Designing a small binder against a RES domain-containing protein

This site poses a problem of mixed chemistry. It includes a proline-rich loop with nonpolar side chains and backbone groups able to form hydrogen bonds, alongside helices bearing aromatic rings and a scattering of positively charged arginines. A binder has to fit all of these at once, paying for any polar group it takes out of water.

The target is a RES domain-containing protein, with this sequence: MSQDYRLPRPQALLDAIESETPIALDARLWRVVSDGRDPLSAGRSGGRWDDGSFDVLYTSSERDGALAEAWFHAARGQPIPPSRPAKRVHRISAELTRVLDLSGEGRLAALGVNMQLYGQLSYVQRGGEYPTTQQIGEVAFFYEYEAIVVPNARWPTSNVIVLTEHASISALTADHGELIDLAAWRASTRPR

The starting design is a minibinder of 82 residues: MTMRERILKLLDYAVEELDVDESDMEFVRDIVQENFDNSTYNENGIFGYENEAGAFFTEDALYKSVLDFFEIDEDDFLEYLQ

Predicted structure:
Amino acid sequence: MSQDYRLPRPQALLDAIESETPIALDARLWRVVSDGRDPLSAGRSGGRWDDGSFDVLYTSSERDGALAEAWFHAARGQPIPPSRPAKRVHRISAELTRVLDLSGEGRLAALGVNMQLYGQLSYVQRGGEYPTTQQIGEVAFFYEYEAIVVPNARWPTSNVIVLTEHASISALTADHGELIDLAAWRASTRPR
Amino acid sequence: MTMRERILKLLDYAVEELDVDESDMEFVRDIVQENFDNSTYNENGIFGYENEAGAFFTEDALYKSVLDFFEIDEDDFLEYLQ
């Protein structure tokens, strides 16, 4: 009985991720939400790493990484991002035991991500990027990873995409957070 | 009057006639100026502005965004222009 080896992309991704060694992650993560929202509330909105079939929590390894993501998301929506609702940045202590680290140089490219387009496409054009990154997220979920570490597209840091259906509820603890002034942040951190 | 001139007069209105927060005004002025500095035509030949996130907005969208940010009633502003 011959095997049809001409379906390599899904199988190649499965094999590549299966060959990875999980790491533990004991870290401080950051997330921006609207004031009054639970910072640990996961969703499945079809972002870069989730195809909408499982819950994810998007975080950044650095506060400025989370703020940069919040700014770029708001700036895609309208020319002058509104001051309402107020935003709050939370620190999240994470204790995860089975994490897929794809933040190293060349790691996403080896999995088929076009790094020249990573984070560069408009929201309307995301179809040139998101199917590949969403497949990576799906495969990581299939292998029961608790999180994926990837480069932040907006800041020189990592994002940690928590797969909350696999991570223990007690693995994440959020602080009360602080109200943020995105205008002041942008002015103080804007590239030259 | 061009739309760019109308937007600039809207900023003047916000300063002169409204008690707007100085930091909010500085934020809005910076964004308006950056849009003015990055004018372009989109793939359909429509003139507008491309922002730092790579999003394209028309002149009318920028104008309305200033109105919305400061919660300005457009009728009140148009009376100011008369």
């Amino acid at each position: 009985m011959s095997q049809d080896y001409r379906l390599p992309r899904p199988q190649a991704l499965l094999d590549a991720i299966e060959s990875e060694t999980p790491i533990a992650l004991d870290a401080r993560l950051w997330r921006v939400v609207s004031d009054g929202r639970d910072p640990l509330s996961a969703g499945r909105s079809g972002g870069r790493w989730d195809d909408g079939s499982f819950d994810v929590l998007y975080t950044s390894s650095e506060r400025d990484g989370a703020l940069a993501e919040a700014w770029f998301h708001a700036a895609r929506g309208q020319p002058i991002p509104p001051s309402r609702p107020a935003k709050r940045v939370h620190r999240i202590s994470a204790e995860l035991t089975r994490v897929l680290d794809l933040s190293g140089e060349g790691r996403l490219a080896a999995l088929g991500v076009n790094m020249q387009l990573y984070g560069q496409l408009s929201y309307v054009q995301r179809g040139g990027e998101y199917p590949t990154t969403q497949q990576i997220g799906e495969v990581a979920f299939f292998y029961e990873y608790e999180a994926i570490v990837v480069p932040n597209a907006r800041w020189p840091t990592s994002n940690v995409i928590v797969l909350t259906e696999h991570a223990s509820i007690s693995a994440l603890t959020a602080d009360h957070g602080e109200l943020i002034d995105l205008a002041a942040w942008r002015a103080s951190t804007r590239p030259r | 009057m061009t739309m760019r001139e109308r937007i600039l007069k809207l900023l003047d209105y916000a300063v002169e006639e409204l008690d707007v927060d100085e930091s909010d005004m500085e934020f809005v002025r910076d964004i308006v100026q950056e849009n003015f500095d990055n004018s372009t035509y989109n793939e359909n030949g429509i003139f507008g502005y491309e922002n730092e996130a790579g999003a394209f907005f028309t002149e009318d969208a920028l104008y309305k965004s200033v109105l919305d940010f400061f919660e300005i009633d457009e009728d009140d502003f148009l009376e100011y222009l008369q």

Every structure here is computed, and every effect on binding is a judgement drawn from a predicted interface, with nothing measured.

On the target, the loop runs from Gln78 to Arg84, just after a helical stretch containing Trp71, Phe72, Ala75 and Arg76. Another helix supplies Leu182, Ala183 and Arg186, with Arg190 beyond it. The starting binder meets this surface with its second and third helices and a short region of strands and loops. Each round mutates the best design so far and is compared with it.

Round 1. Binder Glu52 is changed to Pro, and the variant's predicted affinity sinks far below that of the starting design. From its loop, Glu52 packs against and hydrogen bonds to target Trp71, and forms a salt bridge with Arg186. The proline variant has no reliable modelled placement on the target. Proline offers neither charge nor a side-chain hydrogen bond, and it restricts the backbone, so lost contacts and a distorted loop are both plausible causes. Glu52 stays.

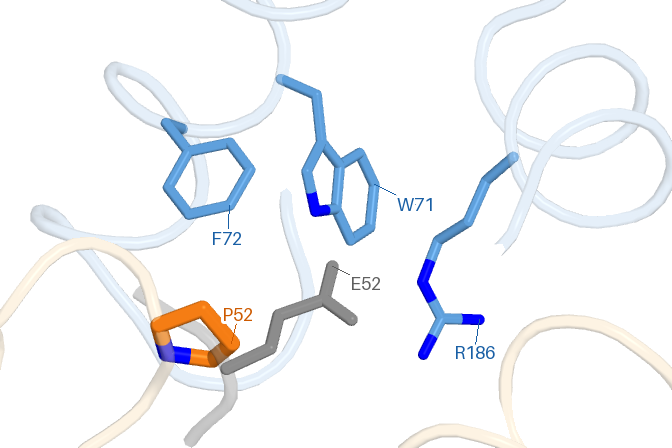
Binder Glu52 to Pro, with the variant laid onto the earlier design's pose, shows the old side chain in gray, the new one in orange, and target Trp71, Phe72 and Arg186 in blue. These views use one predicted model apiece and draw its polar contacts as dashes; only those that persist from model to model count as bonds in the text.

Round 2. Phe57 to His, in the binder's third strand, is predicted to produce much looser binding. The phenyl ring lies against target Gly77, Gln78 and Pro79, where the helix gives way to the loop, and with histidine the complex becomes uncertain. Histidine is still aromatic but is smaller and more polar, so it probably covers this patch less well and costs more to remove from water. The mutation is dropped.

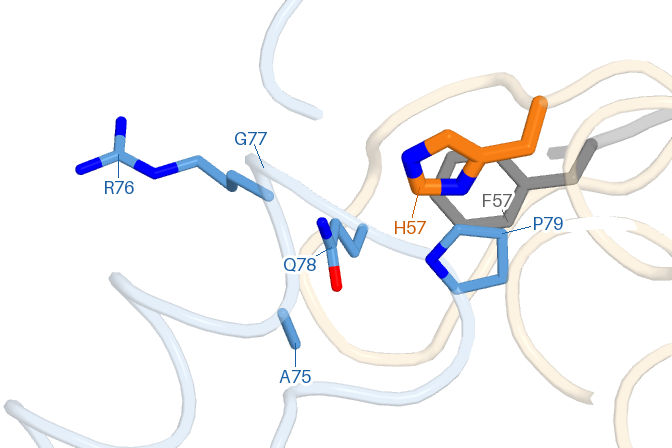
Binder Phe57 to His is shown beside the target stretch from Ala75 to Pro79.

Round 3. Phe27 to Tyr and Phe57 to Tyr are made together, and the model suggests that the pair greatly enhances recognition of the target. Phe27, in the second helix, touches target Trp71 and Ala183. Tyr27 keeps these contacts, extends to Pro81, Ser83, Leu182 and Arg186, and hydrogen bonds to the backbone of Pro81. Tyr57 still packs on target Gln78 and Pro79, loses the packing on Gly77, and hydrogen bonds to the backbone of Ala75, Arg76 and Gln78.

Elsewhere, binder Asp21 and Asp24 gain salt bridges to target Arg84, and Asp24 hydrogen bonds to Ser83, while binder Ala55 loses contact with Arg76. Tyrosine seems to suit both places because it keeps a broad ring and adds a hydroxyl that can satisfy the target's backbone. This round cannot divide the credit between the mutations, and both are carried forward in the new best design so far.

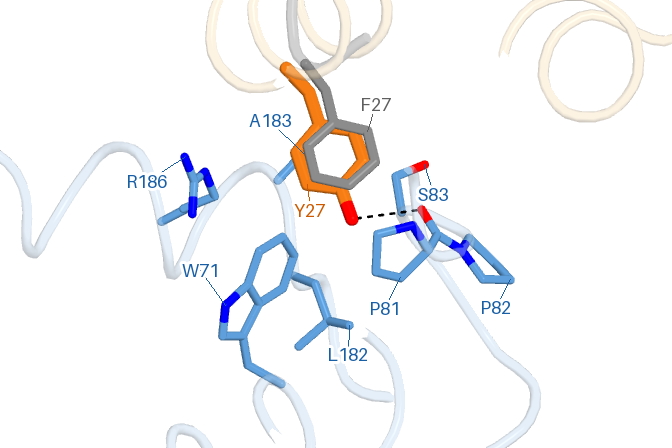
Binder Phe27 to Tyr is shown among target Trp71, Pro81, Ser83, Leu182, Ala183 and Arg186.

Round 4. According to the prediction, Ala53 to Asn makes the binder much worse at holding the target. This loop alanine rests its methyl group against target Phe72 and Ala75, and the asparagine variant cannot be docked with confidence. A larger, polar amide probably fits poorly against such a close nonpolar surface. Ala53 is retained.

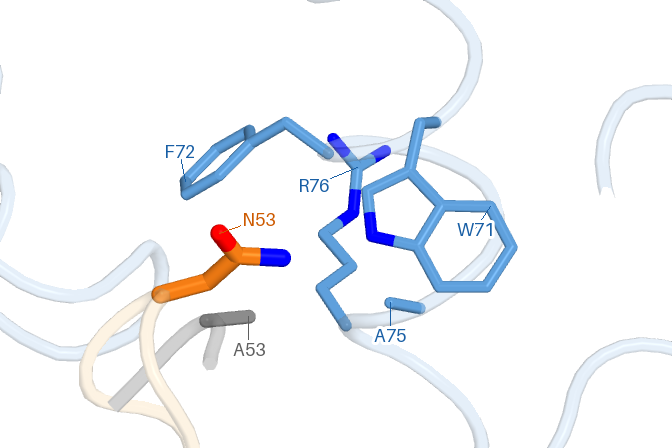
Binder Ala53 to Asn is shown near target Trp71, Phe72, Ala75 and Arg76.

Round 5. Carrying Glu34 to Tyr and Phe69 to Pro, the modelled complex appears far less stable than that of the best design so far. Glu34, in the second helix, forms salt bridges with target Arg186 and Arg190, whereas Tyr34 only grazes Arg190. Phe69, in the third helix, covers target Ile80, Pro82 and Ser83, whereas Pro69 makes no lasting contact.

Binder Tyr27 gains a hydrogen bond to target Trp71, but binder Glu52 loses its own to that residue. The links from binder Asp21 to target Arg84 and from binder Ser65 to the Ile80 backbone also go. Lost charge pairing, lost ring packing and proline's tendency to break helices could all contribute. Neither mutation is kept.

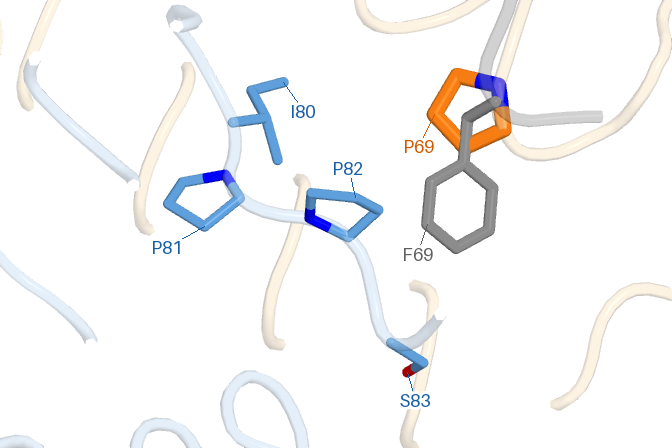
Binder Phe69 to Pro is shown beside target Ile80, Pro81, Pro82 and Ser83.

Round 6. With Ser23 to Arg and Asn51 to Gln, the binder's computed affinity falls far below the best design so far. Ser23, in the second helix, just brushes target Arg84 and Ala183, while Asn51, in the second strand, hydrogen bonds to the backbone of target Ala75. The double mutant has no dependable binding geometry. The new arginine may be repelled by target Arg84, and glutamine's extra methylene may misplace the amide. The two effects cannot be separated, and both mutations are discarded.

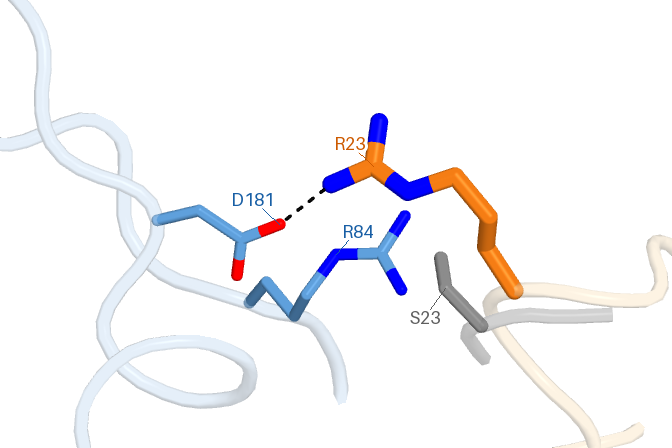
Binder Ser23 to Arg is shown with target Arg84 and Asp181.

Round 7. Tyr27 to Leu, compared with the best design so far, is expected to produce much looser binding. Binder Tyr27 spans the target's loop and its Leu182 to Arg186 stretch, and hydrogen bonds to the Pro81 backbone. With leucine, the model settles on no clear arrangement. Leucine is hydrophobic and sits well in helices, but is shorter and has no hydroxyl, which suggests that nonpolar bulk alone is insufficient. Tyr27 remains.

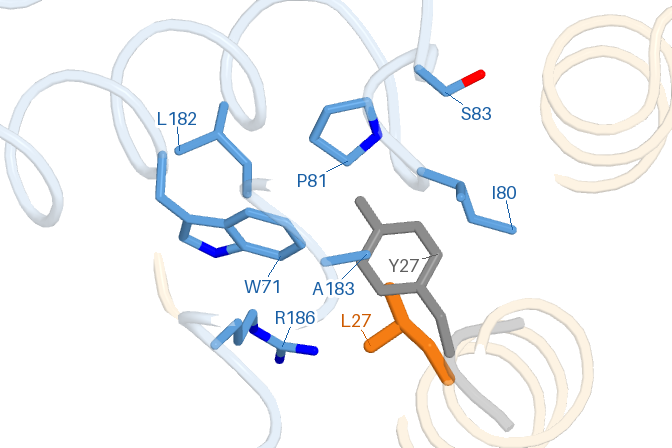
Binder Tyr27 to Leu is shown among target Trp71, Pro81, Ser83, Leu182, Ala183 and Arg186.

Round 8. Ser65 to His and Phe69 to Gln both alter the binder's third helix, and the model suggests that together they hinder recognition of the target. Ser65 packs against target Pro79 and Ile80 and hydrogen bonds to the Ile80 backbone. His65 keeps the packing and reaches Gln78, but lacks that bond. Gln69 makes only a glancing contact with Ile80, leaving most of the phenylalanine's patch uncovered.

Polar links also vanish between binder Asp21 and target Arg84, binder Asp24 and target Ser83, and binder Asp30 and target Arg186. A weaker grip on the loop may unsettle the wider interface, though neither mutation can be singled out. Both are set aside.

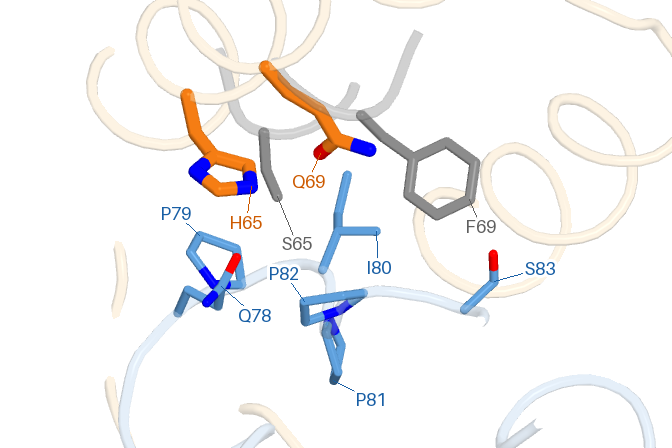
Binder Ser65 to His and Phe69 to Gln are shown along the target loop from Gln78 to Ser83.

Round 9. According to the prediction, Ile31 to Asp leaves the binder far less able to hold the target. Ile31 projects from the second helix against target Trp71, Ile80 and Arg186, and the aspartate variant yields no trustworthy complex. Although an arginine is nearby, the carboxylate would also face an indole ring and an aliphatic side chain. Lost packing and the cost of burying charge probably outweigh any attraction. Ile31 stays.

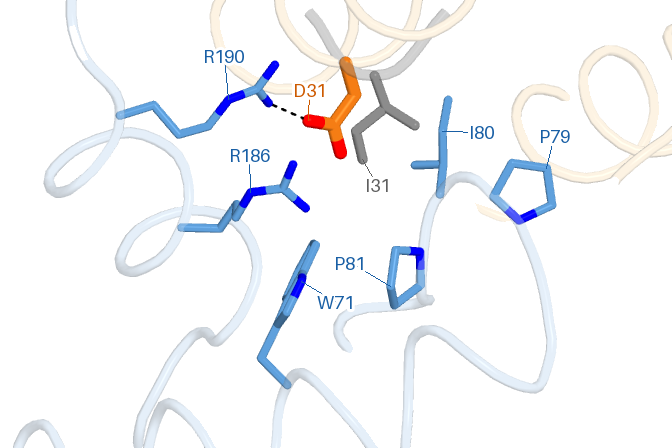
Binder Ile31 to Asp is shown with target Trp71, Ile80, Pro81 and Arg186.

Round 10. With Tyr27 to Asp, the predicted complex appears much less stable than that of the best design so far. Binder Tyr27 packs on target Trp71, Pro81, Leu182 and Ala183, among others, while the aspartate variant's position on the target is unresolved. Aspartate is polar, but it lacks the ring's reach and normally cannot donate a hydrogen bond to a backbone carbonyl such as that of Pro81. It probably replaces neither of tyrosine's roles, and it is not adopted.

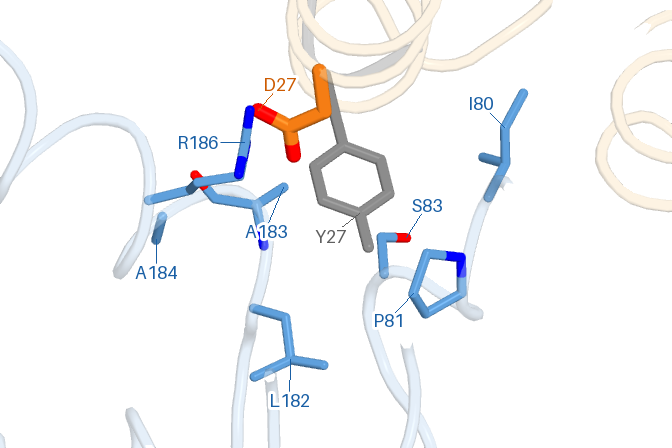
Binder Tyr27 to Asp, with the variant laid onto the earlier design's pose, is shown near target Pro81, Ser83, Leu182, Ala183 and Arg186.

Round 11. The Ile31 to Tyr variant's predicted affinity drops far below the best design so far. Isoleucine's contacts with target Trp71, Ile80 and Arg186 give way to a complex that the model cannot place securely. Tyrosine offers ample packing surface, but its long, rigid side chain may crowd this space. Taken with aspartate, the result suggests that position 31 needs a compact nonpolar residue. The mutation is dropped.

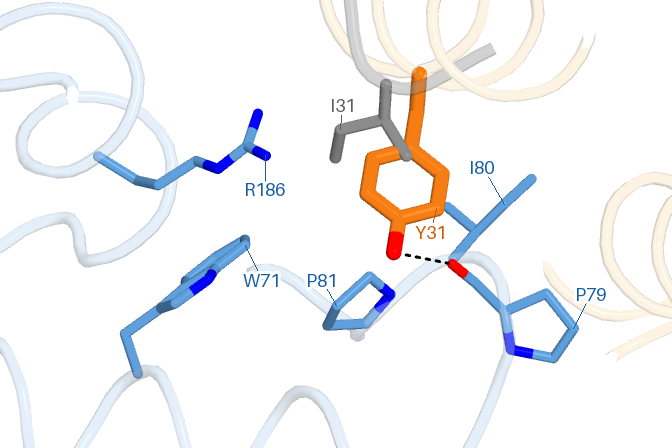
Binder Ile31 to Tyr is shown with target Trp71, Pro79, Ile80, Pro81 and Arg186.

Round 12. Tyr27 to Phe, which restores the starting residue while leaving Tyr57 in place, is computed to produce far looser binding. Only a hydroxyl is removed, the group able to hydrogen bond to the backbone of target Pro81, yet no convincing bound arrangement survives. This isolates the hydroxyl at position 27 as important in the present design. It does not tell us what Tyr57 adds when Tyr27 is present. Both tyrosines stay.

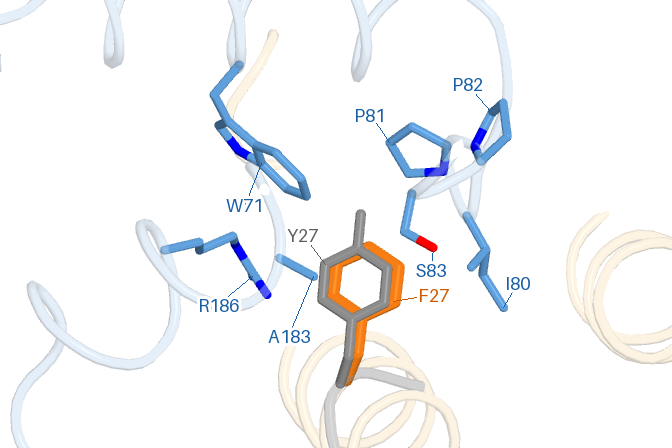
Binder Tyr27 to Phe is shown among target Trp71, Pro81, Ser83, Ala183 and Arg186.

Round 13. The model suggests that Leu62 to Val, in the binder's third helix, enhances recognition of the target. Leucine packs against target Ile80, whereas valine packs against Pro79. Binder Glu52 also gains contact with target Phe72, and binder Phe69 with Pro81. The shorter side chain may let the binder settle more snugly around the loop, although the contacts do not establish this. Val62 is carried forward in the new best design so far.

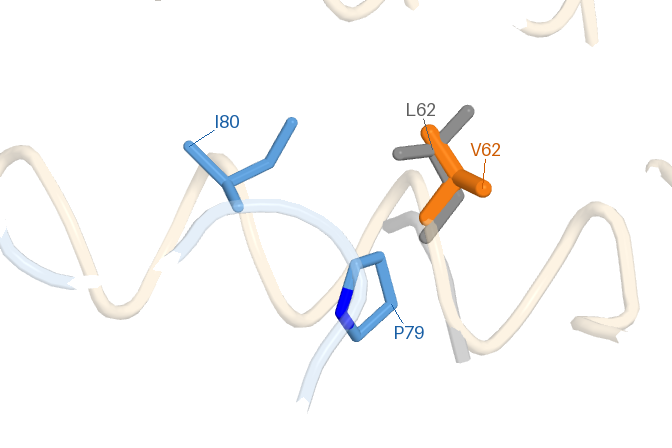
Binder Leu62 to Val is shown beside target Pro79 and Ile80.

Round 14. According to the prediction, Phe69 to Met makes the binder much worse at holding the target. The ring now covers the target loop from Ile80 to Ser83, but methionine only skims Pro81, Pro82 and Ser83. Binder Asp30 loses its salt bridge to target Arg186, and binder Glu52 its packing on Phe72. Aromatic faces pack well against proline rings, and a flexible chain probably cannot supply the same surface. Unlike the proline and glutamine variants, this one isolates position 69. Phe69 is kept.

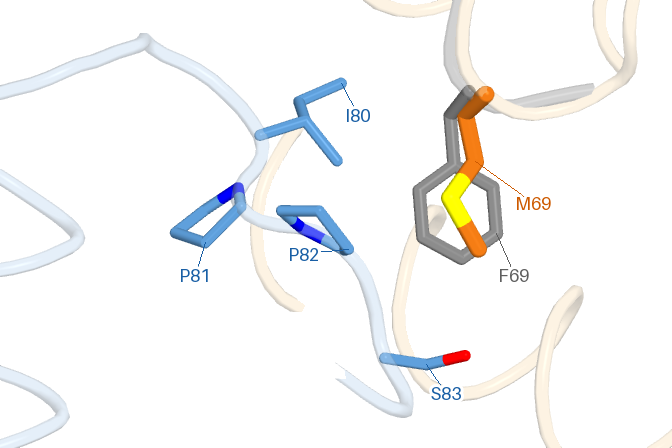
Binder Phe69 to Met is shown against target Ile80, Pro81, Pro82 and Ser83.

Round 15. Carrying Ala61 to Asp, the modelled complex appears far less stable than that of the best design so far. Ala61, in the third helix, makes only marginal contact with target Pro79, yet the aspartate variant has no well-defined docking. So slight a contact does not explain the loss. A charge beside the proline may be unfavorable, or aspartate may weaken the binder's helix. Ala61 remains.

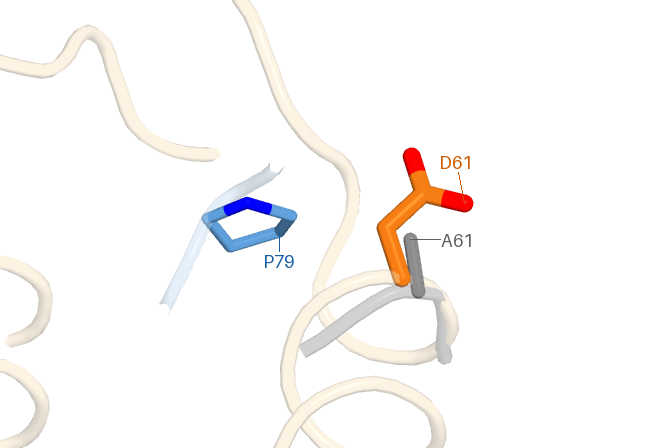
Binder Ala61 to Asp is shown beside target Pro79.

Round 16. The Tyr27 to Ile variant's expected affinity lies far below the best design so far. Here binder Tyr27 packs on target Pro81, Ser83, Leu182, Ala183 and Arg186 and retains its backbone hydrogen bond, while isoleucine leaves the complex in doubt. Together with leucine, aspartate and phenylalanine, this points to a need for both the ring's reach and the hydroxyl at its tip. The mutation is discarded.

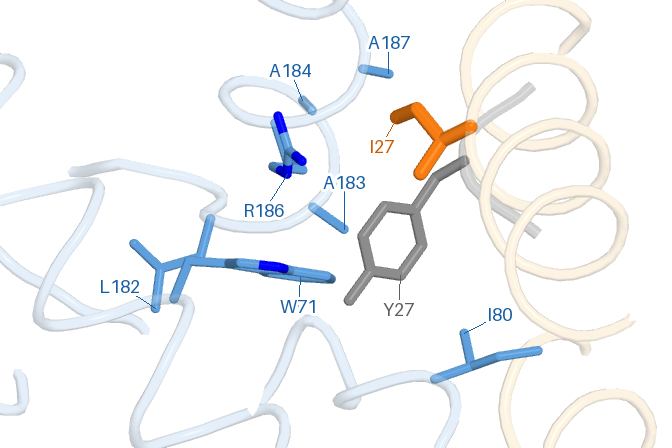
Binder Tyr27 to Ile is shown with target Trp71, Ile80, Leu182, Ala183 and Arg186.

Round 17. Ile31 to Tyr, now made in the design containing Val62, is predicted to produce much looser binding. In this background binder Ile31 packs on target Ile80, and the tyrosine variant again lacks a reliable placement. Shortening residue 62 does not appear to make room for a ring at position 31. Ile31 is retained.

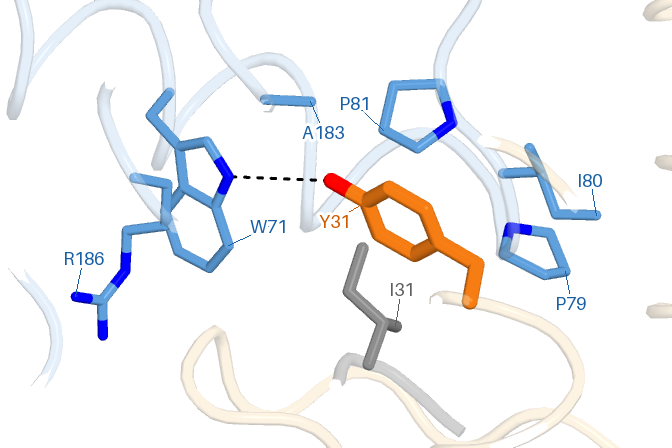
Binder Ile31 to Tyr is shown near target Trp71, Ile80, Pro81, Ala183 and Arg186.

The best design overall comes from round 13 and carries Phe27 to Tyr, Phe57 to Tyr and Leu62 to Val. Its interface is modelled with confidence, and it is predicted to bind far better than the starting design.

Its sequence is: MTMRERILKLLDYAVEELDVDESDMEYVRDIVQENFDNSTYNENGIFGYENEAGAFYTEDAVYKSVLDFFEIDEDDFLEYLQ

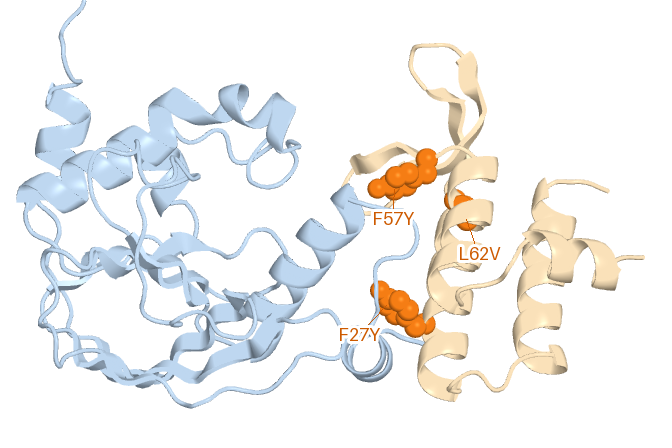
The whole final complex is shown with the target in pale blue, the binder in pale orange, and the side chains that differ from the start as orange spheres.

For this target, the predictions favor a binder that covers the proline-rich loop and hydrogen bonds to the backbone in and before it. Binder position 27 calls for tyrosine, reaching the backbone of target Pro81, and position 69 for an aromatic ring across Ile80 to Ser83. Tyrosine at 57 bonds to the backbone of target Ala75, Arg76 and Gln78, though its separate benefit is untested. Compact nonpolar residues fill in around them: binder Val28 and Ile31 against target Ile80, Val62 against Pro79, and Ala53 against Phe72 and Ala75.

The favored design also keeps binder Asn51 and Ser65 for backbone hydrogen bonds, and meets the target's arginines with acids. Binder Asp21 and Asp24 pair with Arg84, while Asp30, Glu34 and Glu52 pair with Arg186 and Arg190. Most of these polar residues are not tested alone. The predictions argue against aspartate at 27, 31 or 61, tyrosine at 31, asparagine at 53, proline at 52 and histidine at 57, and against giving up the hydroxyl at 27 or the ring at 69.